The target, a VapC family toxin from a Sphingomonadaceae type II toxin-antitoxin system: MILADSSIWIDHLRDTDRDMAAMLNAGRILTHPFIIGEIALGSMRNRRTILHMLRRLPEVVQARNAEVDMLIEQIPLFNLGIGYIDAHLLVSARLTPGSSIWTRDRRLLQAAALLGVDRHMDRPH

The starting binder, a nanobody: QVQLVESGGGMVQPGGSLRLSCAASGFTSSDYNSHWVRRAPGKGPEWVSTITSSSSFISYADSVEGRFTISRDNAKNTLYLQMNSLKPEDTALYYCAKTNVASRKLGDFYWGQGTQVTVSS

The site is largely helical. The target offers hydrophobic side chains such as I75, L95, L114 and L115, the charged R94, and backbone groups available for hydrogen bonding. The nanobody meets them mostly with its CDR3 loop, helped by CDR1, CDR2 and the framework. Numbering runs sequentially along each chain, without an antibody scheme.

All structures and outcomes here are computed by a structural model, so they are plausible predictions that no experiment has checked. Each round alters the template, meaning the best design so far.

## Round 1: F57T and K105W

In the binder, F57 of CDR2 rests against target H120, while K105 of CDR3 hydrogen bonds through its backbone to target R94. With F57T and K105W together, the design scores far below the template. It has no reliable pose, so either the lost ring or the added bulk could be responsible.

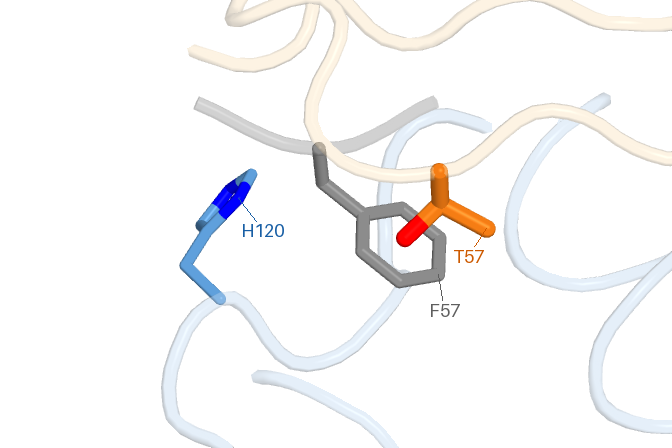
F57T near target H120, with the old side chain in gray, the new one in orange and target residues in blue. Here and below, any dashes link polar atoms that lie close in one sampled model; the text follows the consensus of the predictions, so the two can differ.

## Round 2: R104L

R104L replaces a CDR3 arginine that lies against target R94 and hydrogen bonds to the target backbone at A93, T96 and S99. Predicted affinity decreases sharply, and the binder's placement becomes uncertain. Leucine's side chain cannot donate hydrogen bonds, which suggests that arginine's long reach and polar tip anchor the loop.

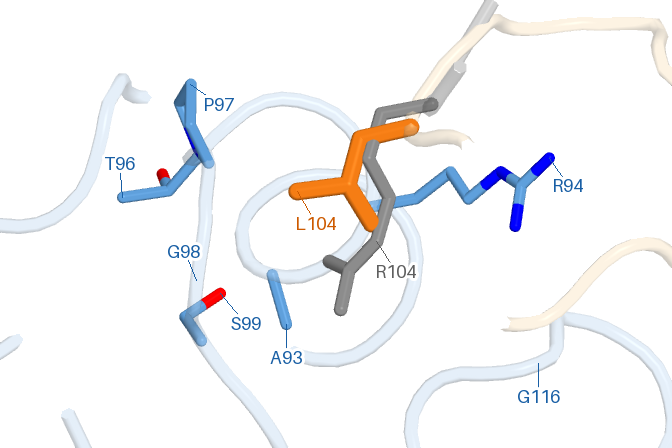
R104L among target A93, R94, T96 to S99 and G116.

## Round 3: F109L

The binder's F109, in CDR3, sits against target I75, R94 and L115. F109L keeps it hydrophobic but removes the ring. The result is a predicted loss, with no dependable pose. Leucine probably fills this space less completely than a broad, flat phenyl group.

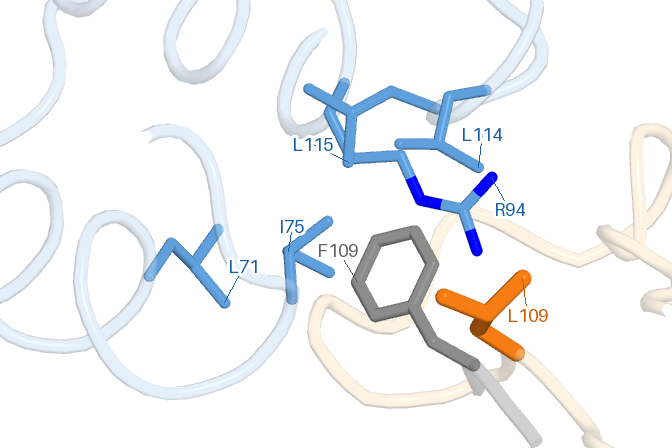
F109L with target L71, I75, R94, L114 and L115.

## Round 4: K105E and L106Y

K105E reverses a charge where the CDR3 backbone bonds to target R94. Next door, L106Y enlarges a leucine that touches target E67, M70 and L95. The pair scores below the template and cannot be placed with confidence. Tyrosine may crowd the leucine's niche, or glutamate may be unwelcome near the acidic target E67.

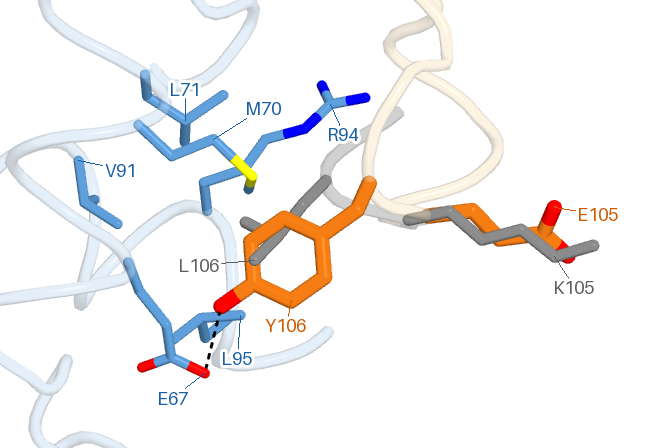
L106Y and K105E beside target E67, M70, L71, V91, R94 and L95.

## Round 5: N100S

N100S shortens a CDR3 residue whose backbone hydrogen bonds to target R94. Predicted affinity increases, and this design becomes the template. Serine makes the same bond, so the contacts do not explain the gain. A smaller polar side chain may simply suit the loop's shape.

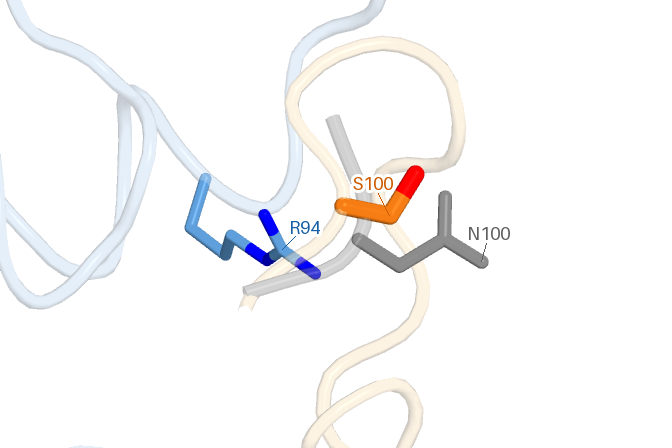
N100S next to target R94.

## Round 6: L106W and F109Y

In the template, CDR3's L106 touches target E67 and L95, and its F109 touches target I75 and L115. L106W and F109Y enlarge both. A large predicted loss follows, leaving no trustworthy pose. Tryptophan may be too big, or tyrosine's hydroxyl may be costly to bury among hydrophobic neighbors.

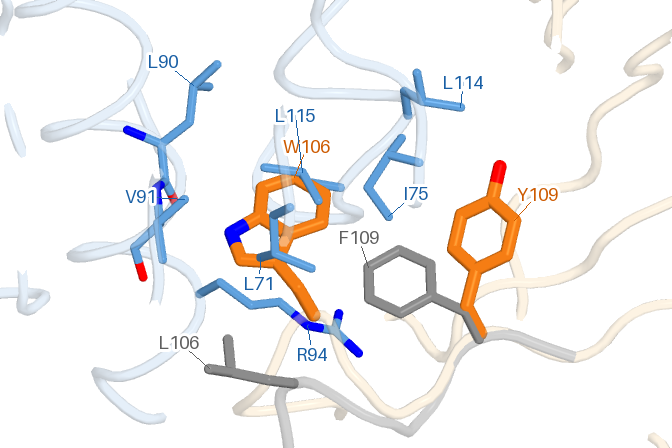
L106W and F109Y, overlaid on the earlier pose, with target residues including L71, I75, R94 and L115.

## Round 7: N33I and S54T

N33I removes a CDR1 amide that hydrogen bonds to target D118 and the backbone of target A113. S54T adds a methyl group to a CDR2 residue with no lasting target contact. This variant scores far below the template, and its pose is unresolved. Isoleucine's inability to make those bonds is a plausible cause, though the two changes are not separated here.

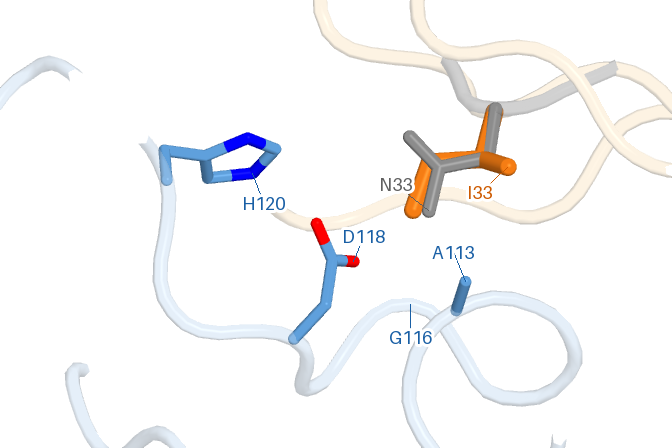
N33I, overlaid on the earlier pose, near target A113, G116, D118 and H120.

## Round 8: S100T and L106F

S100T adds a branch where the CDR3 backbone bonds to target R94, and L106F puts a ring where leucine meets target E67 and L95. Predicted affinity decreases steeply. No clear binding pose emerges. Either change could overfill a closely fitted stretch of the loop.

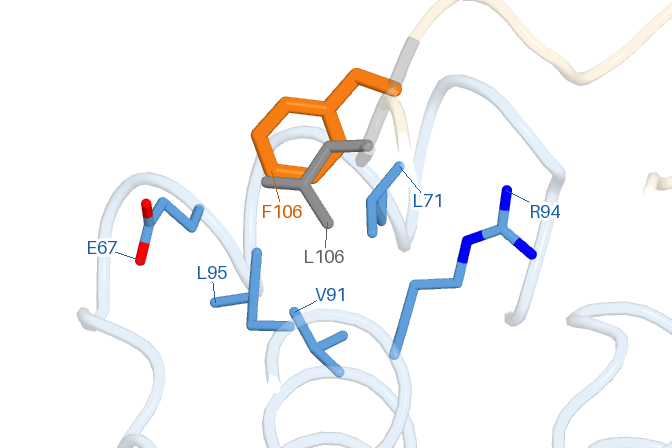
L106F with target E67, L71, V91, R94 and L95.

## Round 9: S54T and K105S

S54T again alters the CDR2 position that lacks a steady target partner. With it comes K105S, which trims the CDR3 lysine whose backbone bonds to target R94. The pair brings a predicted gain, and both changes enter the template.

Binder T54 still has no steady contact, and S105 keeps the backbone bond. A close approach between the positive charges of binder R104 and target R94 disappears. Less repulsion might contribute, but neither change can take the credit alone.

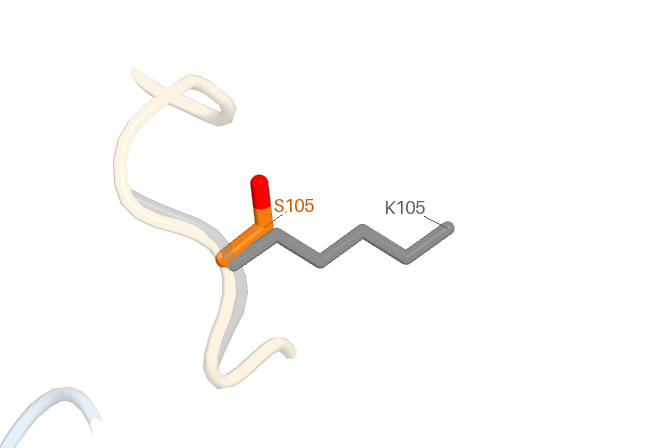
K105S, with no target residue near enough to be drawn.

## Round 10: F57W and S103Y

CDR2's F57 now lies against target L109, Q110 and A113, while CDR3's S103 bonds to target R94 through its backbone. F57W and S103Y add bulk at both, and the design scores below the template.

Those contacts persist, and the tryptophan also reaches target H120, but the charges of binder R104 and target R94 draw close again. The cause is unclear, though touching more of the target is evidently not enough.

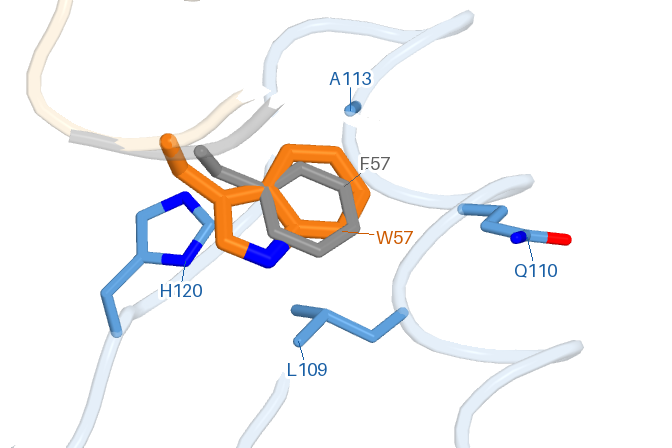
F57W against target L109, Q110, A113 and H120.

## Round 11: R104S and F109N

R104S shortens the CDR3 arginine that bonds to the target backbone at A93 and S99 and leans on target R94, T96 and P97. F109N puts an amide in place of the ring nestled among target L71, I75, R94 and L115. The predicted loss is large, with no settled pose. Stripping out both a polar anchor and hydrophobic packing probably leaves the loop little to hold.

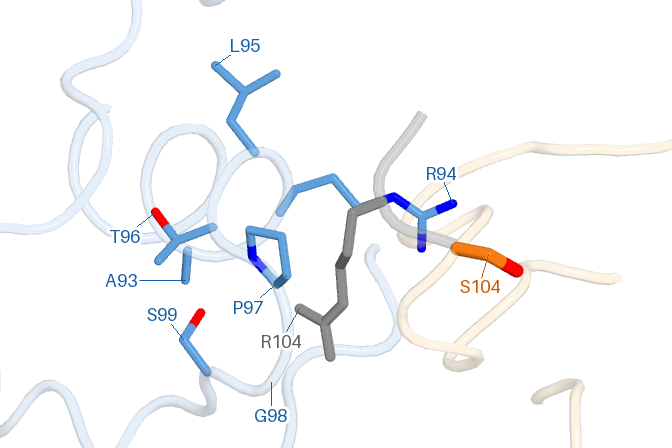
R104S, overlaid on the earlier pose, beside target A93 through S99.

## Round 12: S105A

S105A removes just a hydroxyl from a CDR3 residue that bonds to target R94 through its backbone. Predicted affinity decreases greatly. The backbone bond survives, while binder R104 again brings its charge near target R94. That hardly explains so large a drop. The hydroxyl may help shape the loop or keep it hydrated.

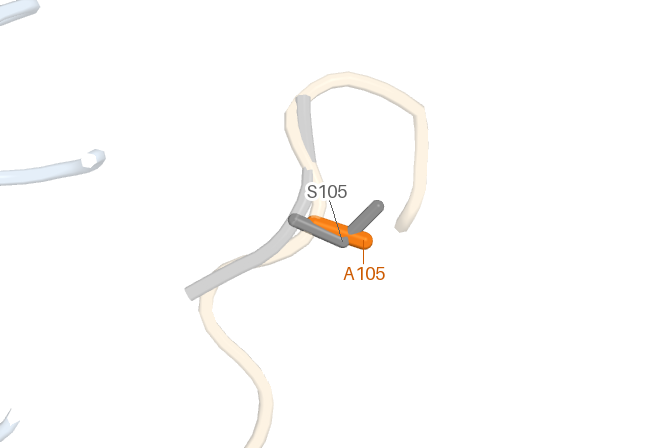
S105A, with no target residue within drawing range.

## Round 13: S103F

S103F places a phenyl ring on another CDR3 serine whose backbone bonds to target R94. It scores far below the template and yields no reliable pose. Together with the tyrosine in round 10, this hints that the loop accommodates aromatic bulk poorly here.

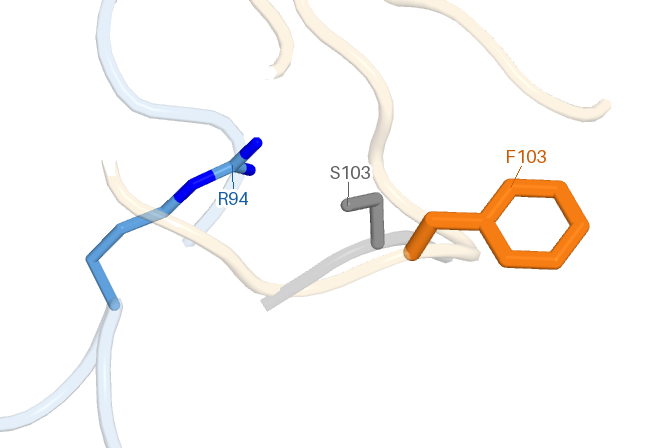
S103F beside target R94.

## Round 14: N33V and F109V

N33V replaces the CDR1 asparagine bonded to target A113 and D118. F109V shrinks the CDR3 ring that contacts target L71, I75, R94 and L115. The outcome is a large predicted loss, and the new contacts are uncertain. Valine offers neither the amide's hydrogen bonds nor the ring's reach, so both changes may contribute.

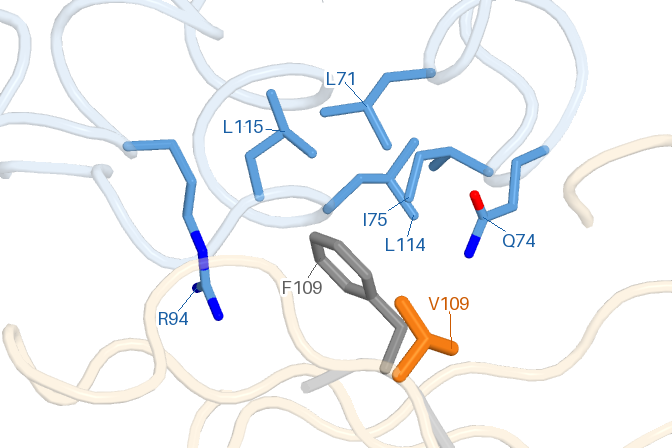
F109V, overlaid on the earlier pose, with target L71, Q74, I75, R94, L114 and L115.

## Round 15: S56N and F57L

In CDR2, S56N lengthens a serine that grazes target H120, and F57L trims the ring lying against target L109, Q110 and A113. The design scores above the template and replaces it.

Binder N56 brushes target R119, and L57 retains only the contact with target L109. Binder R104 loses its bond to target A93 and again sits close to the charge of target R94, so that proximity is tolerable. These contacts do not account for the gain, which could come from either change.

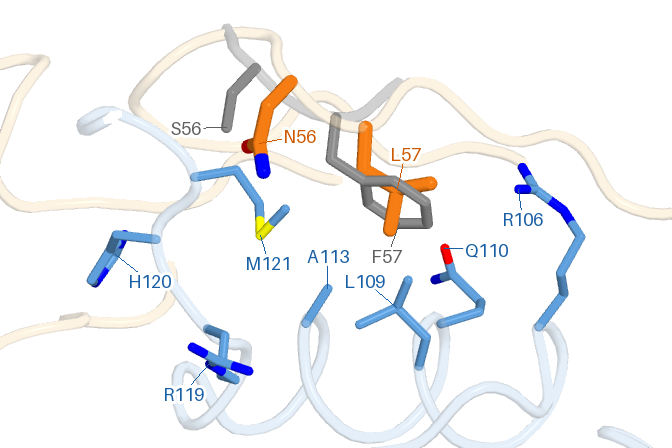
F57L and S56N with target residues including L109, Q110, A113, R119 and H120.

## Round 16: N33Y

N33Y puts an aromatic ring where the CDR1 asparagine bonds to target D118 and the backbone of target A113. Predicted affinity decreases sharply. Tyrosine rests against target G116 and D118 but makes neither bond, and contacts shift elsewhere, with binder L57 leaving target L109. Packing seems a poor substitute for well-placed hydrogen bonds at this polar spot.

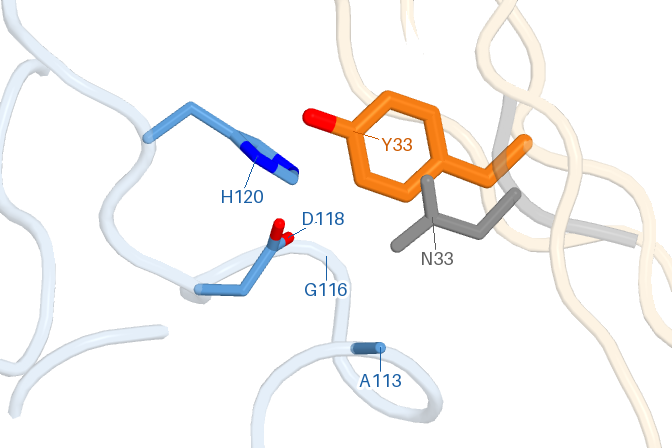
N33Y near target A113, G116, D118 and H120.

## What this target wants

The best design comes from round 15. It carries S54T, S56N, F57L, N100S and K105S, and scores far above the start with a confidently predicted interface.

Its sequence: QVQLVESGGGMVQPGGSLRLSCAASGFTSSDYNSHWVRRAPGKGPEWVSTITSTSNLISYADSVEGRFTISRDNAKNTLYLQMNSLKPEDTALYYCAKTSVASRSLGDFYWGQGTQVTVSS

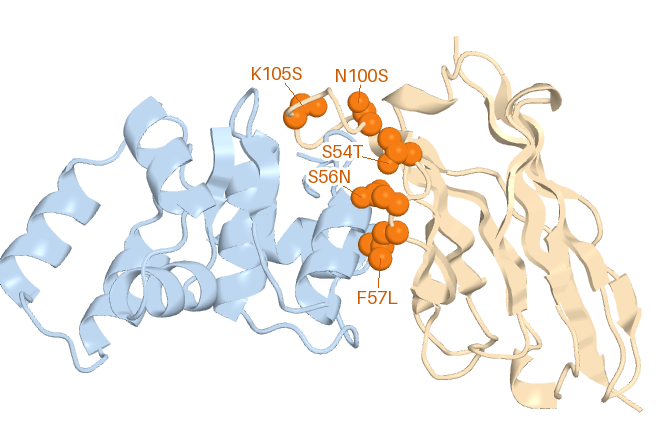
The final complex, with the target in pale blue, the binder in pale orange and side chains that differ from the start as orange spheres.

The predictions favor a CDR3 built around target R94. Binder positions 100, 103 and 105 engage it through their backbones and do best with serine among the residues tried. Binder R104 supplies a long hydrogen bond donor for the target backbone. Leucine at binder 106 fits against target E67, M70 and L95, and phenylalanine at 109 covers target I75 and L115.

Beyond that loop, the predictions favor asparagine at binder 33, facing target A113 and D118, and the N56 and L57 pair in CDR2. Other binder contacts remain untested: H35, W47 and T99 surround target L114, P45 meets target P76 and F78, W111 meets target I75, and T50 and S59 bond to target Q110.

The model disfavors trading the binder's N33 or R104 for hydrophobic side chains, shrinking F109, and placing a ring at 103 or alanine at 105. Aromatics at binder 106 also look risky, although each was tried alongside another change.